# Side-chain substitutions in a minibinder against a Nonomuraea sigma factor

The target was an ECF-subfamily RNA polymerase sigma-70 factor from Nonomuraea: MPEDDERYAALYHRHYSTVLRYAARRVGRDAAPDVAARTFTDAFRRLGQVPGERRAERVWLLGIARGQVSNEWRGLRRRQALADRLAVWRAPPADQGLDGEIVTRLAFHEALARLAGKDREALRLFYWEGLSVEEAATVAGCRAGTMATRLSRARARLREHLRTLGFQEGS

The starting minibinder had 71 residues: MAKKMTNKEEAAEYKRLYDEYMAEYNAVTRTVDPNSPEGKRKLRKVERKYEFKFRMLMIKHVLSGGDKDDR

Modelled complex:
């Protein structure tokens, strides 16, 4: 129906970048456009379920995207090496010429990589997707109390790793 | 020493940064195909800028010991 096409186009325009970015951080830039496309294909099929509120639209779409990320991740495991999703971060060896910012960035992402997958995802949903605890729980398919516990644990573990690597607060 | 922030205040700071990031991201995608080589280069630049900003904010929050306000 023409109204459905216009509603879908508006939904796509409003949220494509959010879904693309969500996917890219989880499956890499090369696979992210396919994950985003599948997300919006599924969203079109479910257009009657789109929440009426604009922020709820984003949460709903990210829930679909999570499923498509899972599908993509399973496909990558069957077909190719898993290096990009399970990337082992390493500091460049003895490289005194690298920008200190690059070294710091790599060390931070190593600290993140040490977390269990659920804890890392909780941090991503809250900090990088800008979601409330309740919204992050909805995307992750868990109760809000569970998400709060994951965030608390993830923060504590990340704090420990960061302090071990020499990061300092308020500097 | 930086002042302690509530989880609500911190969430608002992340939301402001997220809105800023998405505005720059969308400015690129409105002008170029995000899957083209030019689009990818421009988005990589935006991503690098905001990865730094989000990372600094997350480190500040996590190191301040602010985990007690969550249930």

Two binder helices lay across a site that mixed hydrophobic surface (target Phe108, Tyr127, Trp128, Leu158 and Phe167) with arginines (target Arg21, Arg25, Arg105, Arg155 and Arg159). None of these binders was made or tested; all structures and binding effects were predicted.

## Step 1: Phe54 to Met

Changing binder Phe54 to Met gave a variant expected to bind about as well as the starting design. Phenylalanine had rested against target Tyr127 and Trp128, while methionine kept only Trp128, so the ring appeared dispensable. The starting design remained the current lead.

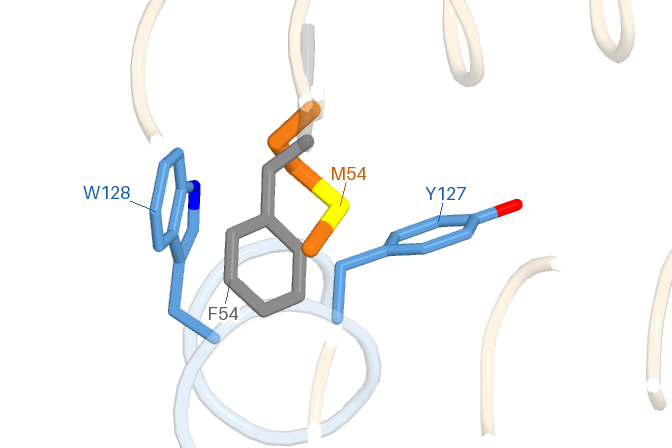
Phe54 to Met beside target Tyr127 and Trp128, with the old side chain gray, the new one orange and target residues blue. Dashes in these pictures mark polar contacts in a single prediction; the discussion ignores those that don't recur across predictions.

## Step 2: Arg55 to Lys

With binder Arg55 to Lys, predicted affinity fell sharply. Arginine had formed a salt bridge with target Glu101 while lying against Phe108 and the like-charged Arg105. The variant could not be placed reliably and was dropped. Perhaps lysine's more concentrated charge suited those last two neighbors poorly.

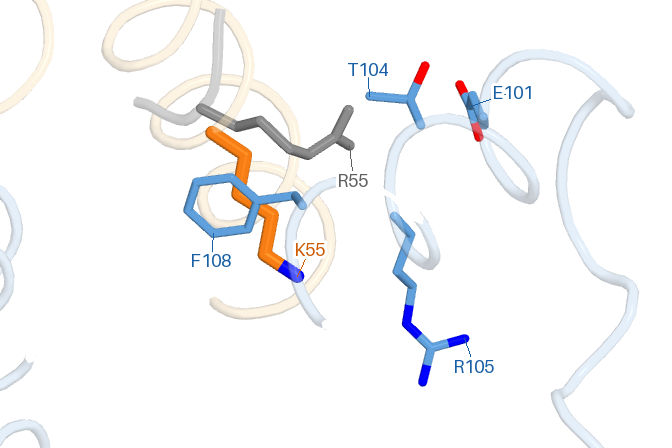
Arg55 to Lys near target Glu101, Arg105 and Phe108.

## Step 3: Glu10 to Phe

Modelled binding for the Glu10 to Phe variant seemed stronger than for the current lead. Glutamate had only grazed target Tyr127, whereas phenylalanine packed against both Phe126 and Tyr127, plausibly a better match for aromatic surface. Binder Tyr14 also shifted from target Tyr127 toward Trp128 and Glu129, and binder Tyr18 lost target Arg58. Phe10 was carried forward.

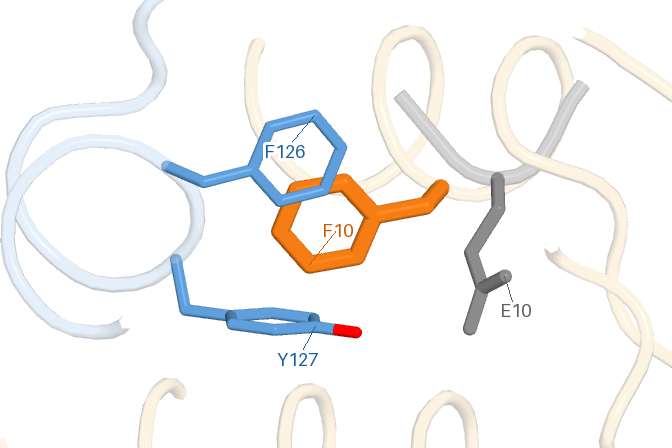
Glu10 to Phe beside target Phe126 and Tyr127.

## Step 4: Arg44 to Tyr, Arg48 to Glu, Val62 to Asn

A binder combining Arg44 to Tyr, Arg48 to Glu and Val62 to Asn was predicted to bind far less tightly than the current lead. Binder Arg44 had brushed target Arg29, Arg48 had paired with target Asp95, and Val62 had nestled against target Tyr127, Leu158 and Arg159. Charge reversal or a polar amide on hydrophobic surface could have hurt, but the variant had no dependable pose and the causes were inseparable. None was kept.

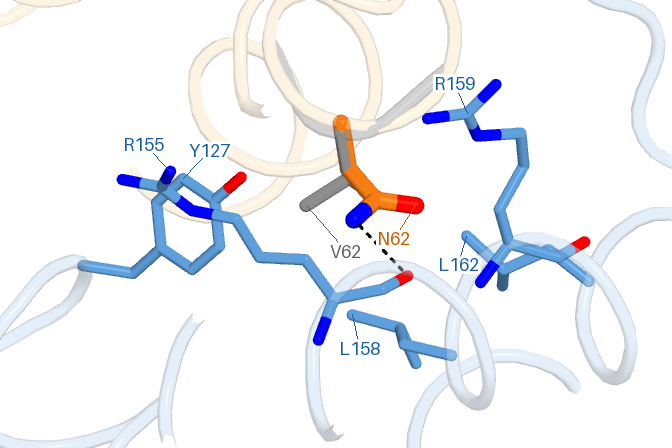
Val62 to Asn among target Tyr127, Leu158 and Arg159.

## Step 5: Ile59 to Ser

Binder Ile59 to Ser greatly decreased computed affinity and was discarded. Isoleucine had packed against target Phe108 and Phe167. No trustworthy complex emerged with serine, which was probably too small and polar to cover those rings.

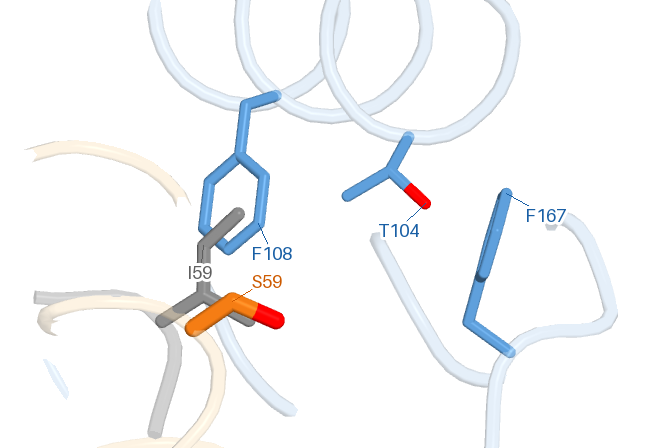
Ile59 to Ser near target Phe108 and Phe167.

## Step 6: Asn7 to Ile

For binder Asn7 to Ile, predicted binding seemed level with the current lead. Asparagine had leaned on target Phe126, and isoleucine hardly reached it, so the added hydrophobicity bought no packing. Asn7 stayed.

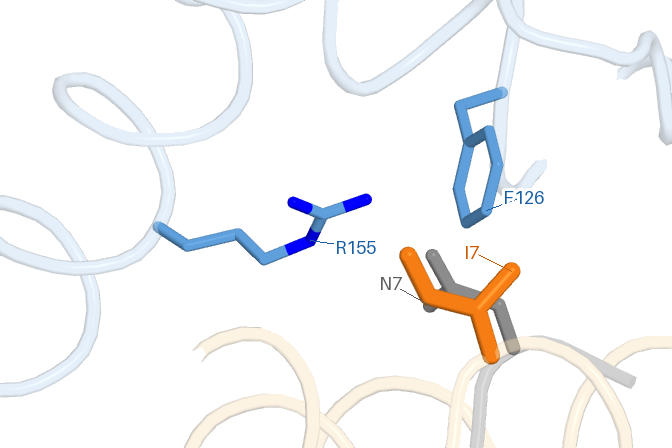
Asn7 to Ile with target Phe126 and Arg155.

## Step 7: Tyr25 to Gln, Met58 to Phe, Val62 to Gln

The variant with Tyr25 to Gln, Met58 to Phe and Val62 to Gln was expected to bind much less tightly and was set aside. Binder Tyr25 had only skimmed target Ser17, but Met58 had fitted against target Phe108, Leu123 and Tyr127, and Val62 against target Tyr127, Leu158 and Arg159. A rigid ring at 58 or another amide at 62 may have disrupted that packing, although the pose was too uncertain to tell.

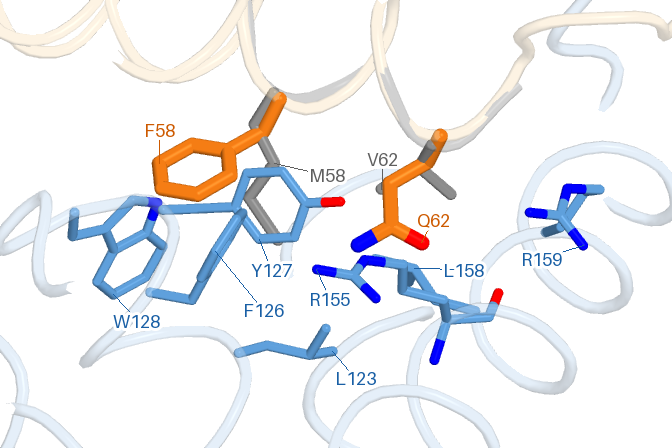
Met58 to Phe and Val62 to Gln, laid onto the earlier design's pose, near target Leu123, Tyr127 and Leu158.

## Step 8: Tyr14 to Asn, Met22 to Phe, Gly65 to Ala

With binder Tyr14 to Asn, Met22 to Phe and Gly65 to Ala together, predicted affinity decreased. Tyrosine had lain along target Trp128 through Gly130, hydrogen bonding to the backbone, while asparagine made only glancing contacts. Binder Phe22 scarcely engaged, Ala65 gained a backbone hydrogen bond with target Arg159, and binder Asp67 lost target Arg155. Shortening residue 14 was a plausible but unisolated cause. The current lead stood.

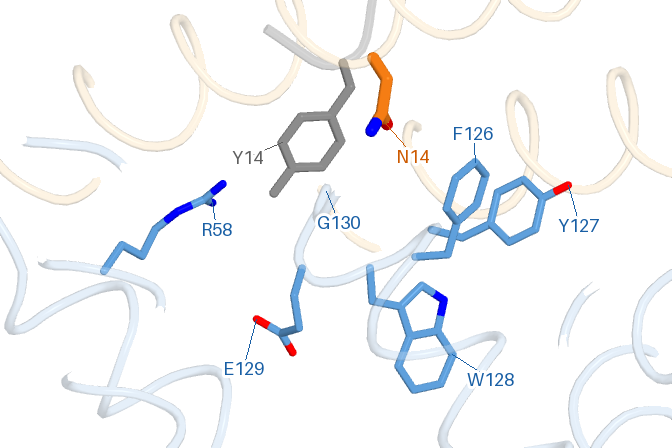
Tyr14 to Asn beside target Trp128, Glu129 and Gly130.

## Step 9: Arg48 to Tyr, Arg55 to Met

Pairing binder Arg48 to Tyr with Arg55 to Met gave modelled binding stronger than the current lead's. Tyrosine traded a salt bridge with target Asp95 for packing against Pro92, Pro93 and Gln96, plus hydrogen bonds to Asp99 and Arg105. Methionine gave up the bridge to target Glu101 but lay against Thr104, Arg105 and Phe108. Binder Arg44 also gained contacts with target Ala91 and Pro93.

Broader loop coverage and less positive charge near target Arg105 could each have helped. Both substitutions were kept.

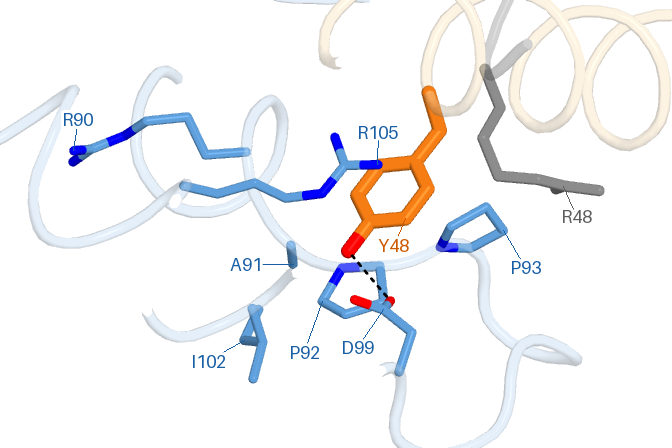
Arg48 to Tyr among target Pro92, Pro93, Asp99 and Arg105.

## Step 10: Met55 to Ala

The Met55 to Ala variant was predicted to bind about as well as the current lead. Alanine kept target Phe108 but lost Thr104 and Arg105. This suggested that methionine's extra packing mattered little, and that the previous gain came from binder Tyr48, removal of Arg55, or both. Met55 stayed.

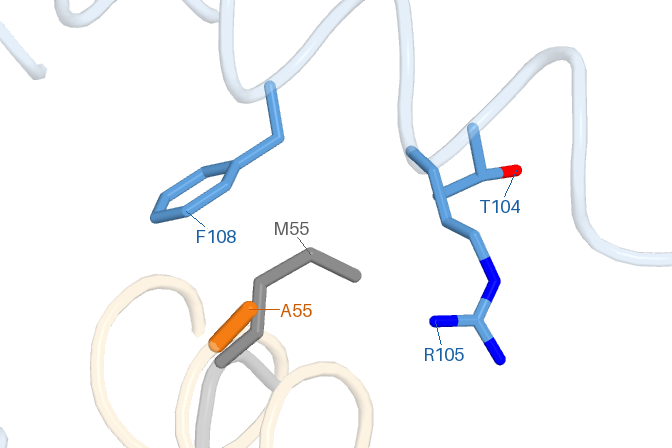
Met55 to Ala near target Thr104, Arg105 and Phe108.

## Step 11: Tyr48 to Val, Val62 to Leu, Leu63 to Ala

Combining binder Tyr48 to Val, Val62 to Leu and Leu63 to Ala steeply lowered computed affinity. Valine at 48 lost the loop contacts, retaining only a backbone hydrogen bond with target Arg105. Leucine at 62 shifted from target Tyr127 toward Arg155, and alanine at 63 kept target Glu169 but lost Arg159, Leu162, Phe167 and Gln168. The two truncations probably removed useful packing, though neither was tried alone. All three were dropped.

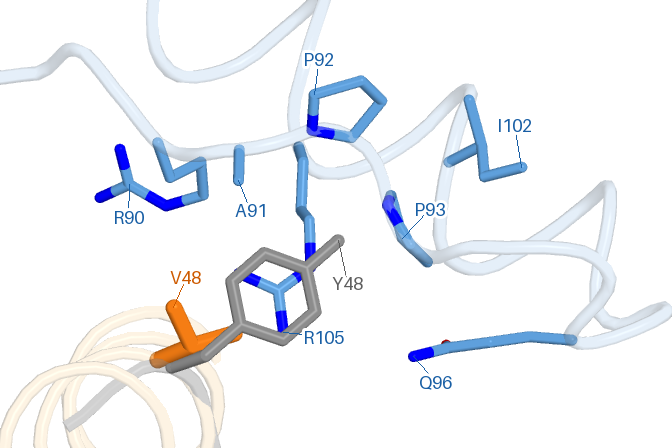
Tyr48 to Val near target Pro92, Pro93 and Arg105.

## Step 12: Tyr21 to Glu

With binder Tyr21 to Glu, predicted binding seemed stronger than for the current lead. Glutamate preserved tyrosine's packing against target Arg21 and added salt bridges to target Arg21 and Arg25, suggesting that this basic patch rewarded an opposite charge. Binder Tyr25 also gained packing with target Leu20 and a hydrogen bond to target Arg29. Glu21 joined the current lead.

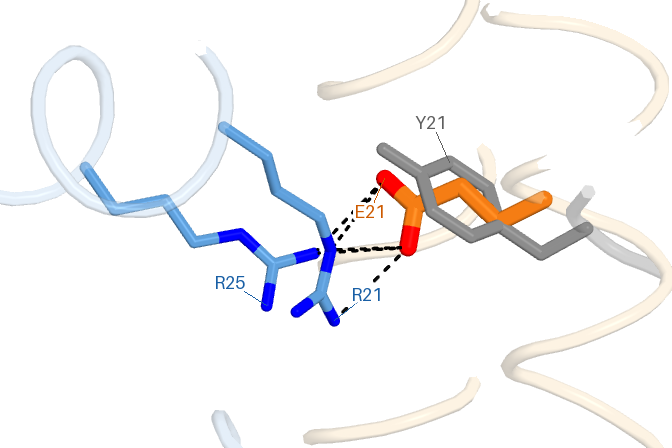
Binder Tyr21 to Glu beside target Arg21 and Arg25.

## Step 13: Ala2 to Met, Ala11 to Phe, Tyr14 to His

A binder carrying Ala2 to Met, Ala11 to Phe and Tyr14 to His was expected to bind more tightly than the current lead. Neither alanine had made much contact, but methionine reached target Glu169 and phenylalanine covered target Phe126, Gly130 and Leu131. Histidine, like tyrosine, hydrogen bonded to the target backbone, now at Tyr127, Trp128 and Gly130. Added packing with backbone bonding preserved may explain the gain, which belonged to the set. All three were kept.

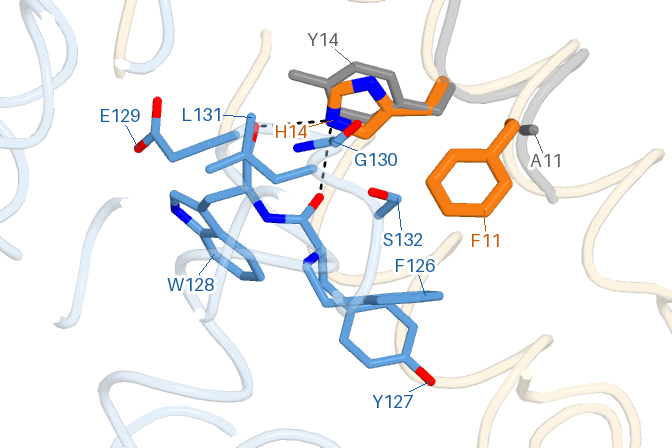
Tyr14 to His and Ala11 to Phe along target Phe126 through Ser132.

## Step 14: Arg44 to Tyr

When binder Arg44 to Tyr was tried alone, predicted affinity was maintained. Both side chains touched target Pro93 and hydrogen bonded to the Ala91 backbone, while tyrosine replaced a hydrogen bond to target Arg90 with packing. This hinted that the substitution had not driven the loss in step 4, although the surrounding binder had since changed. Arg44 stayed.

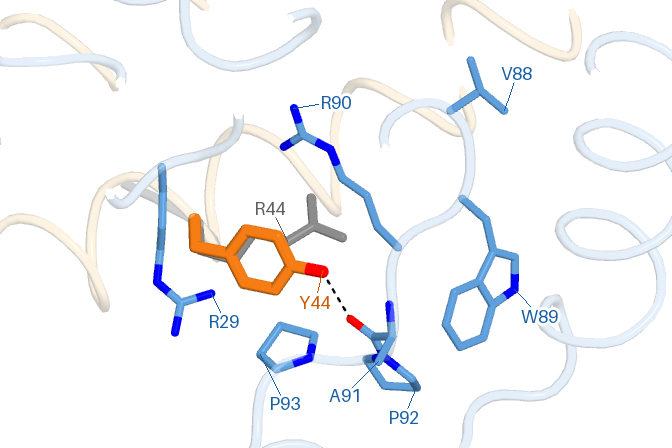
Arg44 to Tyr beside target Arg90, Ala91 and Pro93.

## Step 15: Asp67 to Tyr

For binder Asp67 to Tyr, modelled binding seemed level with the current lead. Tyrosine still lay against target Arg155 and exchanged the salt bridge with Arg159 for a hydrogen bond, apparently an even trade. Asp67 was retained.

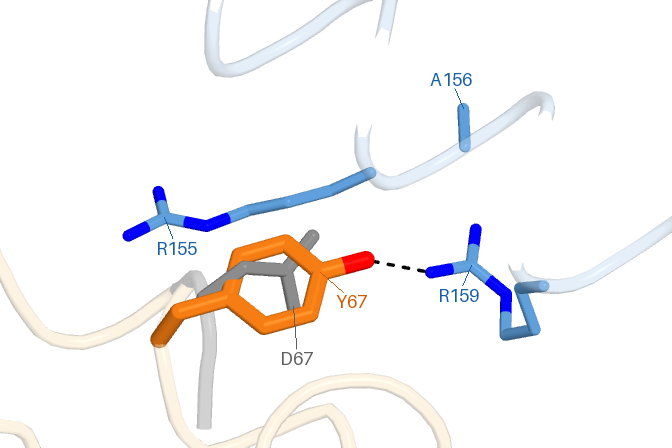
Asp67 to Tyr near target Arg155 and Arg159.

## The resulting design and what the target wanted

The best design came from step 13 and was predicted to bind far more tightly than the start: MMKKMTNKEFFAEHKRLYDEEMAEYNAVTRTVDPNSPEGKRKLRKVEYKYEFKFMMLMIKHVLSGGDKDDR

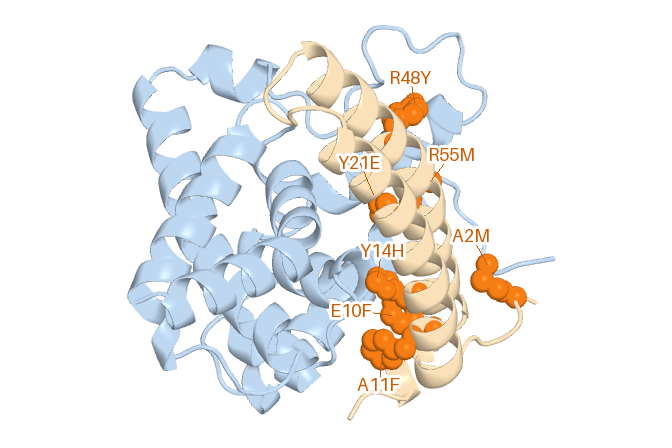
The final complex, with the target pale blue, the binder pale orange and side chains that differ from the start as orange spheres.

On the binder's first helix, the predictions favored aromatic rings against target Phe126, most clearly Phe10, with Phe11 supported as part of a set. They also favored a hydrogen-bonding ring, His or Tyr, at 14 along the target backbone around Trp128, and an acid at 21 facing target Arg21 and Arg25.

On the second helix, they favored Tyr48 against the target's Pro92 to Asp99 loop, together with a nonpolar residue at 55, where Ala served as well as Met. Hydrophobic Ile59 against target Phe108 and Phe167 was worth preserving, as apparently were binder Met58, Val62 and Leu63, though those were changed only in combinations. Binder positions 7, 44, 54 and 67 each tolerated the replacement tried.

The predictions argued most directly against Lys at 55 and Ser at 59. With less certainty, they also disfavored amides at 62, Glu at 48, and shortened side chains at 14, 48 and 63.